Let's begin with a glutamate. It sits on a helix of our target, small ribosomal subunit protein uS15 from Dehalococcoides mccartyi, and in the starting model an arginine and a lysine from our nanobody's CDR3 converged on its charge.

Here is the target: MDKQEKSLIINEFKKSENDTGSTEVQVALLTARIHQLTTHMIANKHDFHTKRSLLTLVGRRRRLLSYMRNNNGAGYQELIANLGLRK

And the starting nanobody: EVQLVESGGGVVQPGRSLRLSCAASGFIIYITNLHWVRQAPGKGLEWIGNIELDENIDYNPSLKSLVTISRDDSTNTLYLQMNSLRAEDTAIYYCARVKGKSSSSGYLYEYVISWGKGTLVTVSS

Predicted starting complex, target first:
Amino acid sequence: MDKQEKSLIINEFKKSENDTGSTEVQVALLTARIHQLTTHMIANKHDFHTKRSLLTLVGRRRRLLSYMRNNNGAGYQELIANLGLRK
Amino acid sequence: EVQLVESGGGVVQPGRSLRLSCAASGFIIYITNLHWVRQAPGKGLEWIGNIELDENIDYNPSLKSLVTISRDDSTNTLYLQMNSLRAEDTAIYYCARVKGKSSSSGYLYEYVISWGKGTLVTVSS
């Protein structure tokens, strides 16, 4: 994920002008990276290193979302809706 | 700067197919909720469908057999494929960027953040 793409995602999900590390931003960045790795896996089924990276990122996102759900339920609902994660 | 630019509209004969494009800039389309909406002359807005992350697509049940929504993440572009066009499909077609927000009572609602300028489709013999 290049610098421009990362900046666009941060700007979309930031909670304040200088926010680069809130839970919302971190989950959004993980979600974008997971999407990129998933796309790569569809094209390259035998890349086990990418598969391990994907599983690691999914686990990290799950922990952040669990934290957010327990501490900011309204913000959690907004975030999963805006990222299309509500399944 | 956020922009949505629709293109691909024009005059087509009934029964033909047409593909519309929505070029997005200033945001990443695969982590947003994008919709296609149309407005026929003298009518209100009609929702066509939306696409979310992982290509979860919902369609207006009345249009489901006639339209296909797709996305090209590498060009940041949303597409609407329309088949078997009829005179009643004459409309301005918009793409719209939608976000959810929780009310103070905890209910989630959706609102349009930005609209494209639209592209006119005229179905005429």
């Amino acid at each position: 994920m290049d610098k421009q793409e990362k900046s666009l995602i941060i700007n979309e999900f930031k909670k304040s002008e200088n926010d680069t590390g809130s839970t919302e931003v971190q989950v959004a960045l993980l979600t974008a990276r997971i999407h990129q790795l998933t796309t790569h896996m569809i094209a390259n089924k035998h890349d086990f290193h990418t598969k391990r990276s994907l599983l690691t990122l999914v686990g990290r996102r799950r922990r952040l979302l669990s934290y957010m759900r327990n501490n900011n339920g309204a913000g959690y609902q907004e975030l999963i809706a805006n990222l299309g994660l509500r399944k | 700067e956020v922009q949505l630019v629709e293109s691909g509209g024009g005059v087509v004969q009934p029964g033909r197919s047409l593909r519309l494009s929505c070029a997005a800039s200033g945001f990443i389309i695969y982590i947003t909720n994008l919709h296609w909406v149309r407005q026929a002359p003298g009518k209100g807005l009609e929702w066509i469908g939306n696409i979310e992350l992982d290509e979860n697509i919902d369609y207006n049940p009345s249009l489901k057999s006639l339209v296909t929504i797709s996305r090209d993440d590498s060009t940041n572009t949303l597409y609407l494929q329309m088949n078997s066009l009829r005179a009643e499909d004459t409309a301005i077609y918009y793409c719209a960027r939608v976000k959810g927000k929780s009310s103070s009572s905890g209910y989630l609602y959706e609102y349009v953040i930005s609209w494209g300028k639209g592209t006119l489709v005229t179905v005429s013999s």

Every structure and verdict here came from prediction, not from measured binding. Numbering runs sequentially along each chain, without an antibody scheme. Each mutant was made from the best design so far, which I'll call the incumbent.

## Mutant 1: I28L

In CDR1, I28 rested against the target's E5 and L8. With I28L, predicted engagement persisted about unchanged. Leucine kept those neighbours and also reached I9, so either aliphatic shape apparently served. Isoleucine stayed.

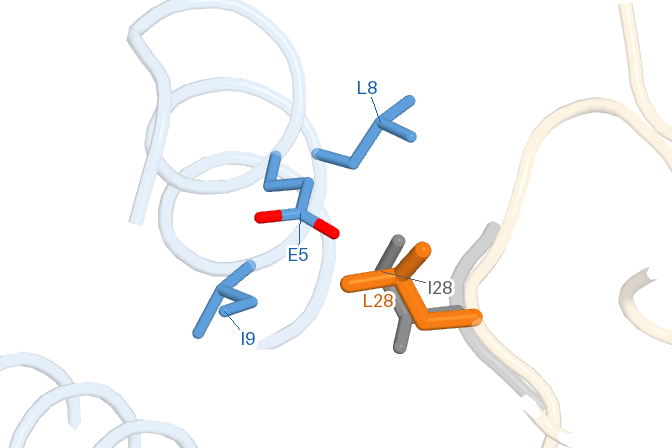
I28L is shown with the old side chain in gray, the new one in orange, and target residues E5, L8 and I9 in blue. The close-ups each come from a single predicted structure, whose polar contacts are dashed; some don't hold up in repeat predictions, and the text doesn't count them.

## Mutant 2: Y30N

Nearby in CDR1, Y30 lay against the target's A32 and H35 and hydrogen-bonded to Q36. Y30N seemed to hurt predicted binding. The mutant could not be placed reliably, perhaps because a small amide could not cover the helix as the ring had.

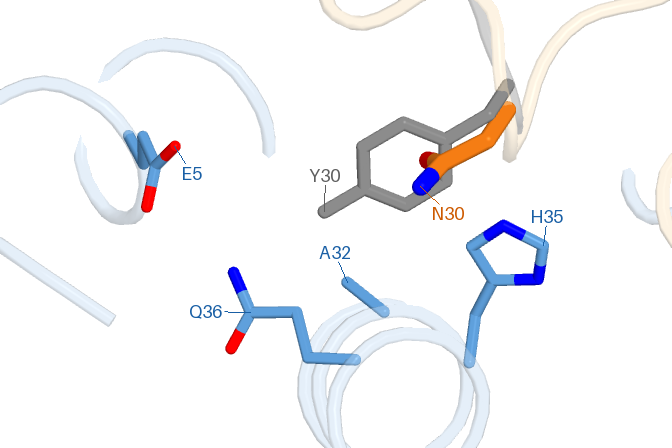
Y30N appears beside target residues E5, A32, H35 and Q36.

## Mutant 3: I31T

The binder's next residue, I31, nestled among the target's I9, F13, A32 and L83. When modelled, I31T underperformed the incumbent. No trustworthy arrangement emerged; threonine, smaller and more polar, probably suited that greasy patch poorly.

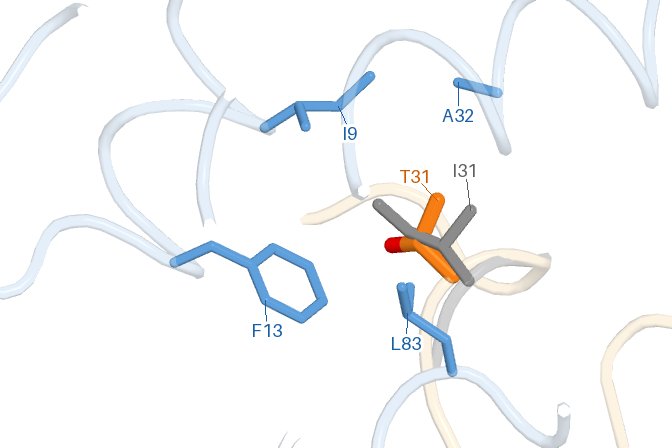
I31T is shown with target residues I9, F13, A32 and L83.

## Mutant 4: L108I

Over in CDR3, L108 leaned on the target's E78. Computed engagement held roughly steady with L108I. Isoleucine touched Q77 as well, while the binder's S102 lost its hydrogen bond to the backbone of target A74, possibly an even trade. Leucine was retained.

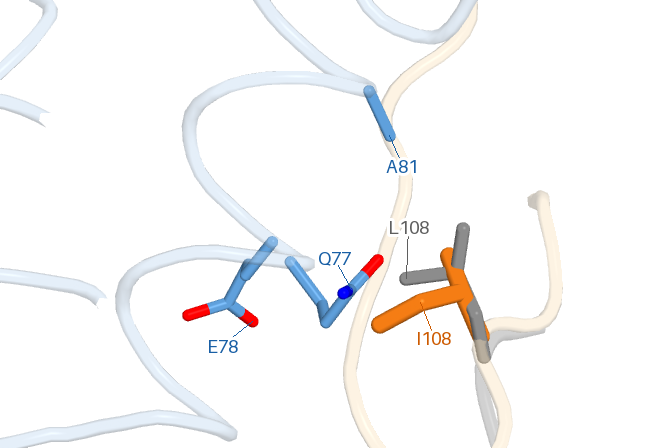
L108I is drawn near target residues Q77, E78 and A81.

## Mutant 5: Y30D+G100K

This pair replaced the ring lying on target A32 and H35, along with a CDR3 glycine whose backbone hydrogen-bonded to target N82. Y30D+G100K appeared to weaken modelled binding, and gave no dependable pose. Losing the ring was a plausible cause, given Y30N, but lysine's part could not be separated.

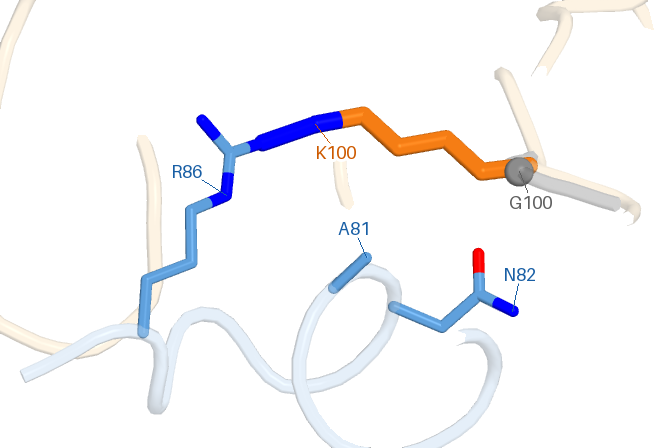
G100K is shown with target residues A81, N82 and R86.

## Mutant 6: K99P+G100L

In CDR3, K99 formed a salt bridge with target E12, hydrogen-bonded to its backbone and touched N82, which G100 also held. K99P+G100L fell short of the incumbent in the prediction, and its placement was uncertain. Proline removes the charge and constrains the backbone, while leucine is less flexible than glycine; either could have upset the loop.

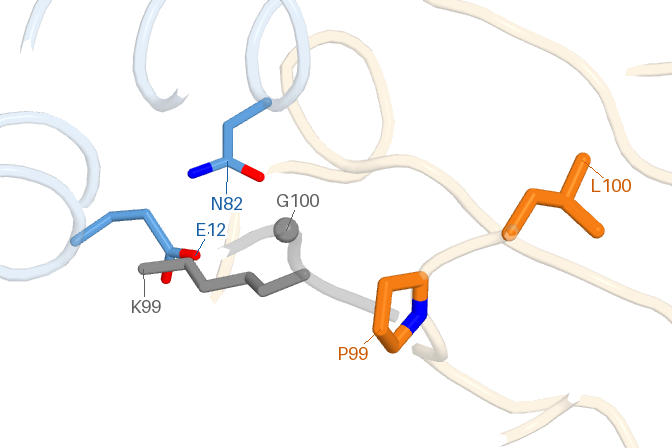
K99P+G100L is laid onto the earlier design's pose, beside target residues E12 and N82.

## Mutant 7: Y30F+S102L

Here the binder's Y30 gave up its hydroxyl, having hydrogen-bonded to target Q36. The other mutation replaced S102 in CDR3, which bonded to the backbone of target A74 and contacted E78. Predicted engagement intensified, and Y30F+S102L became the incumbent.

F30 lay across the target's A32, H35 and Q36. L102 settled against A74 and E78, keeping its backbone bond to the latter, while the binder's E52 eased away from target G84. Both mutations traded a hydrogen bond for nonpolar contact, which may have suited these helical surfaces, though neither can be credited alone.

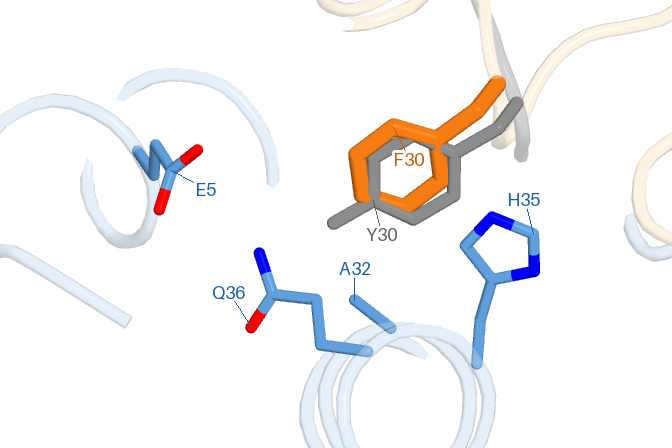
Y30F appears with target residues E5, A32, H35 and Q36.

## Mutant 8: G100R

The binder's G100 offered only its backbone hydrogen bond to target N82. G100R seemed to help predicted binding and was carried forward. Arginine preserved that bond, lay against target A81 and hydrogen-bonded to its backbone; the binder's I31 also gained contact with target T31. A long hydrogen-bond donor plausibly suited the exposed carbonyls near this helix's end.

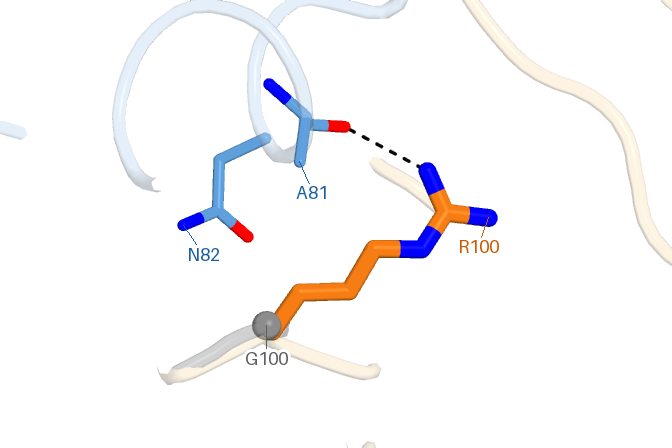
G100R is shown beside target residues A81 and N82.

## Mutant 9: F30T+E52D

The binder's F30 covered target A32, H35 and Q36, whereas E52 in CDR2 merely grazed A81 and G84. F30T+E52D was computed to underperform the incumbent by a wide margin. Threonine held only H35, and aspartate just brushed G84. The binder's I28 shifted from target L8 to I9, and its I31 lost target A28 and T31. The missing ring seemed the likelier culprit, though E52D was never tested alone.

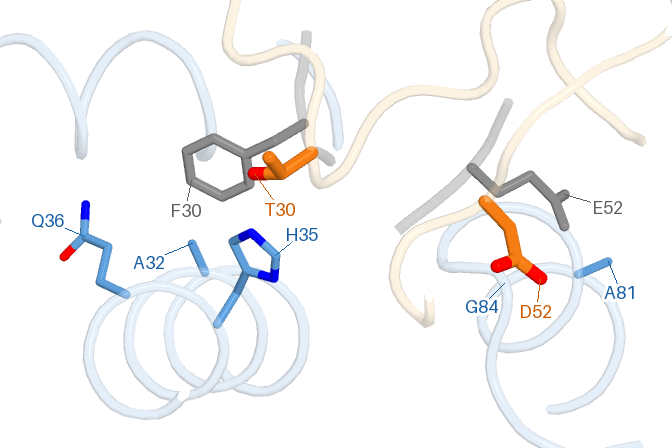
F30T+E52D is drawn with target residues A32, H35, Q36, A81 and G84.

## Mutant 10: R100Q

The binder's R100 both touched target A81 and bonded to its backbone. With R100Q, modelled engagement waned. Glutamine kept the A81 contact and the backbone link to N82, but the hydrogen bond to A81 vanished, and the binder's L108 slipped off that residue. Arginine's reach or charge probably mattered.

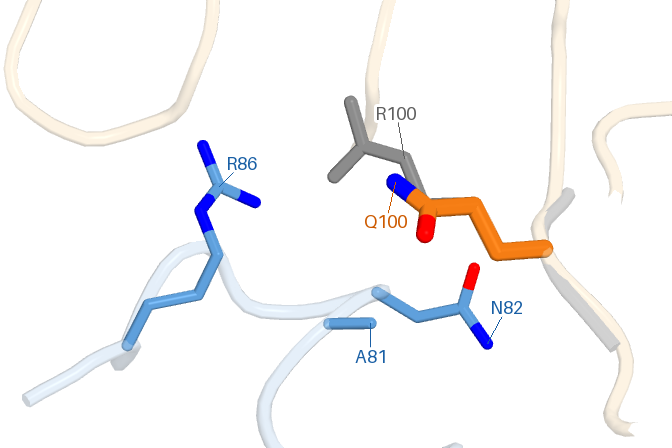
R100Q appears with target residues A81, N82 and R86.

## Mutant 11: G26A+I31A

In CDR1, G26 skimmed target L8, while I31 was now surrounded by target I9, F13, A28, T31, A32 and L83. G26A+I31A looked severely damaging to predicted binding. The binder's A26 remained peripheral, and its A31 scarcely reached I9, E12 and F13. A new bond from binder N33 to the backbone of target N82 did not compensate. Emptying the hydrophobic patch was the probable cause, consistent with I31T, although G26A may have contributed.

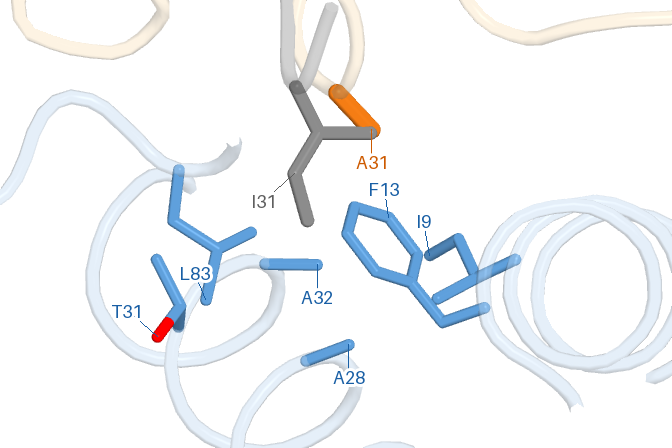
I31A is shown among target residues I9, F13, A28, T31, A32 and L83.

## Mutant 12: G26R+R100F

This mutant changed the same glycine near target L8, plus the arginine bonded to target A81. In the calculation, G26R+R100F trailed the incumbent. R26 hardly met L8. F100 pressed on A81 and N82 and kept its backbone bond to N82; the binder's K99 gained contact with N82, while its L108 lost A81. As with glutamine, the missing hydrogen bond to A81 offered an explanation, though a cost from G26R remained possible.

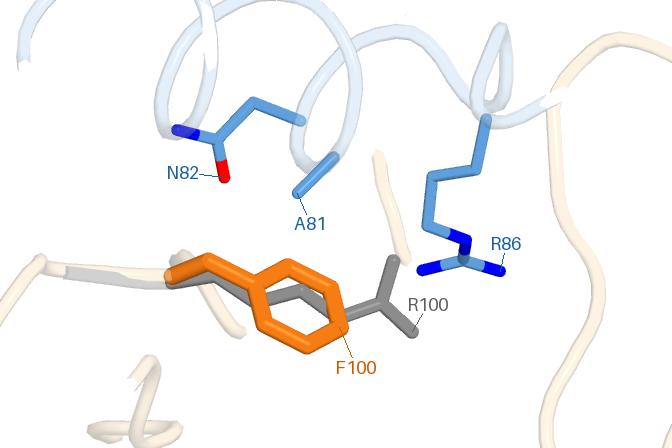
R100F is drawn beside target residues A81, N82 and R86.

## Mutant 13: T32S+L34V

In CDR1, T32 only brushed target E12, and L34 had no lasting contact with the target. Predicted engagement strengthened with T32S+L34V, making it the incumbent. S32 hydrogen-bonded to E12, and the binder's N33 bonded to the backbone of target N82. The smaller side chains may have let the loop settle differently, so an indirect role for valine could not be excluded.

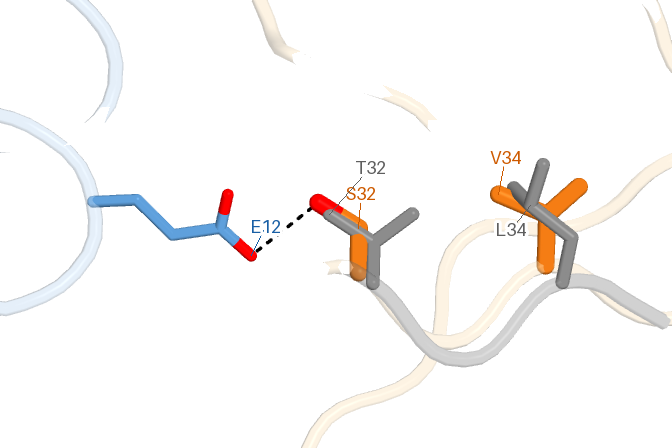
T32S+L34V is shown with target residue E12.

## Mutant 14: F30R

Now back to the binder's F30, spread over target A32, H35 and Q36. F30R seemed to impair computed binding. Yet arginine still lay on A32 and H35, hydrogen-bonded to H35 and the A32 backbone, and formed a salt bridge with target E5. The binder's I28 gained target I9, but its framework residue D73 lost a hydrogen bond to H35. That loss, or the cost of stripping water from a charge, may have outweighed the gains.

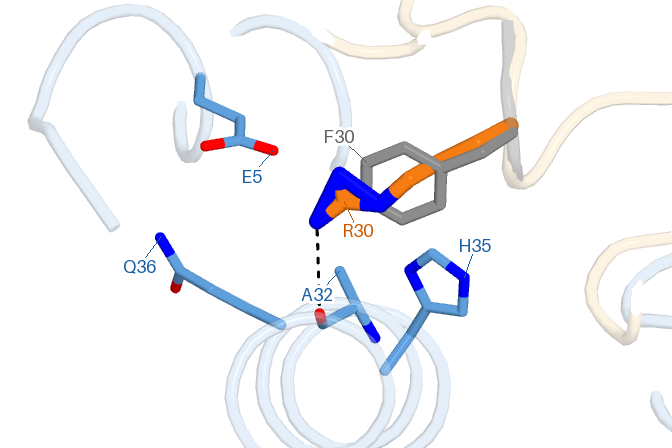
F30R appears beside target residues E5, A32, H35 and Q36.

## Mutant 15: F27R

F27 in CDR1 made only glancing contact with target L8 and E12. Once modelled, F27R fell far below the incumbent. Arginine formed a salt bridge with target E5, and the binder's I28 reached I9. However, the binder's F30 lost target Q36, its I31 lost target A28, and its S32 lost the bond to E12. I suspect the phenylalanine had supported the loop's shape.

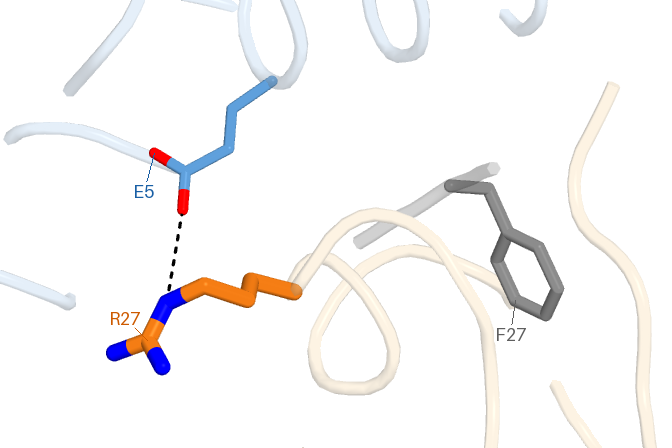
F27R is shown near target residue E5, with the old binder laid onto the new pose.

## Mutant 16: S32R+K99N

Both of these binder positions engaged target E12, S32 through a hydrogen bond and K99 through a salt bridge and a bond to its backbone. Predicted engagement declined with S32R+K99N. R32 made its own salt bridge to E12, but N99 merely grazed target N82, and the binder's F30 and I31 lost target Q36 and A28, respectively. Moving the charge between loops apparently failed to reproduce the earlier fit, though either mutation could have been responsible.

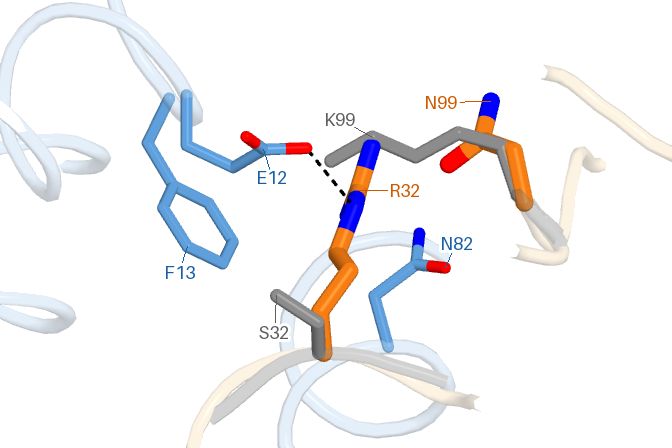
S32R+K99N is drawn with target residues E12, F13 and N82.

## What the predictions favored

The best design was mutant 13, carrying Y30F+T32S+L34V+G100R+S102L. It was predicted to be far better than the start, with a confidently modelled interface.

Here is its sequence: EVQLVESGGGVVQPGRSLRLSCAASGFIIFISNVHWVRQAPGKGLEWIGNIELDENIDYNPSLKSLVTISRDDSTNTLYLQMNSLRAEDTAIYYCARVKRKLSSSGYLYEYVISWGKGTLVTVSS

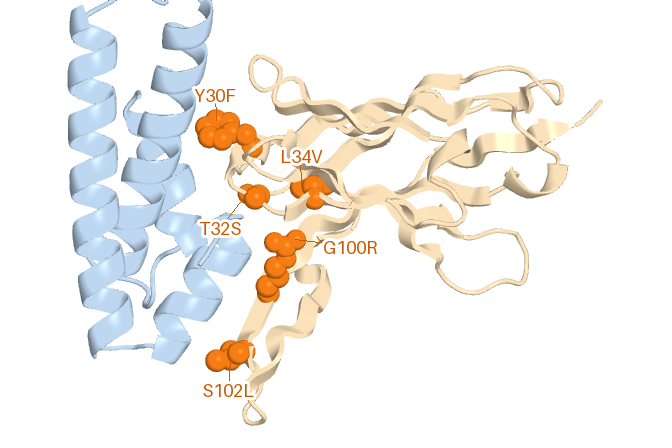
The whole final complex shows the target in pale blue, the binder in pale orange, and side chains that differ from the start as orange spheres.

So what did this target want? In CDR1, the predictions favored an aromatic ring at binder position 30, lying over target A32, H35 and Q36, and a substantial hydrophobe such as isoleucine at 31, filling the patch around target F13 and L83. Around target E12, they favored positive charges at binder 97 and 99, with serine at 32, which arrived together with valine at 34. On the helix running through target A74 to N82, they favored arginine at binder 100 to reach the A81 backbone, with leucine at 102, whose own contribution was never isolated.

Swapping leucine and isoleucine at binder 28 or 108 made little difference. The predictions argued against small or charged residues at 30, shrinking 31, replacing R100 with glutamine, and both pairs that removed K99. They also disfavored trading the binder's F27 or F30 for arginine, even though each trade brought a salt bridge to target E5.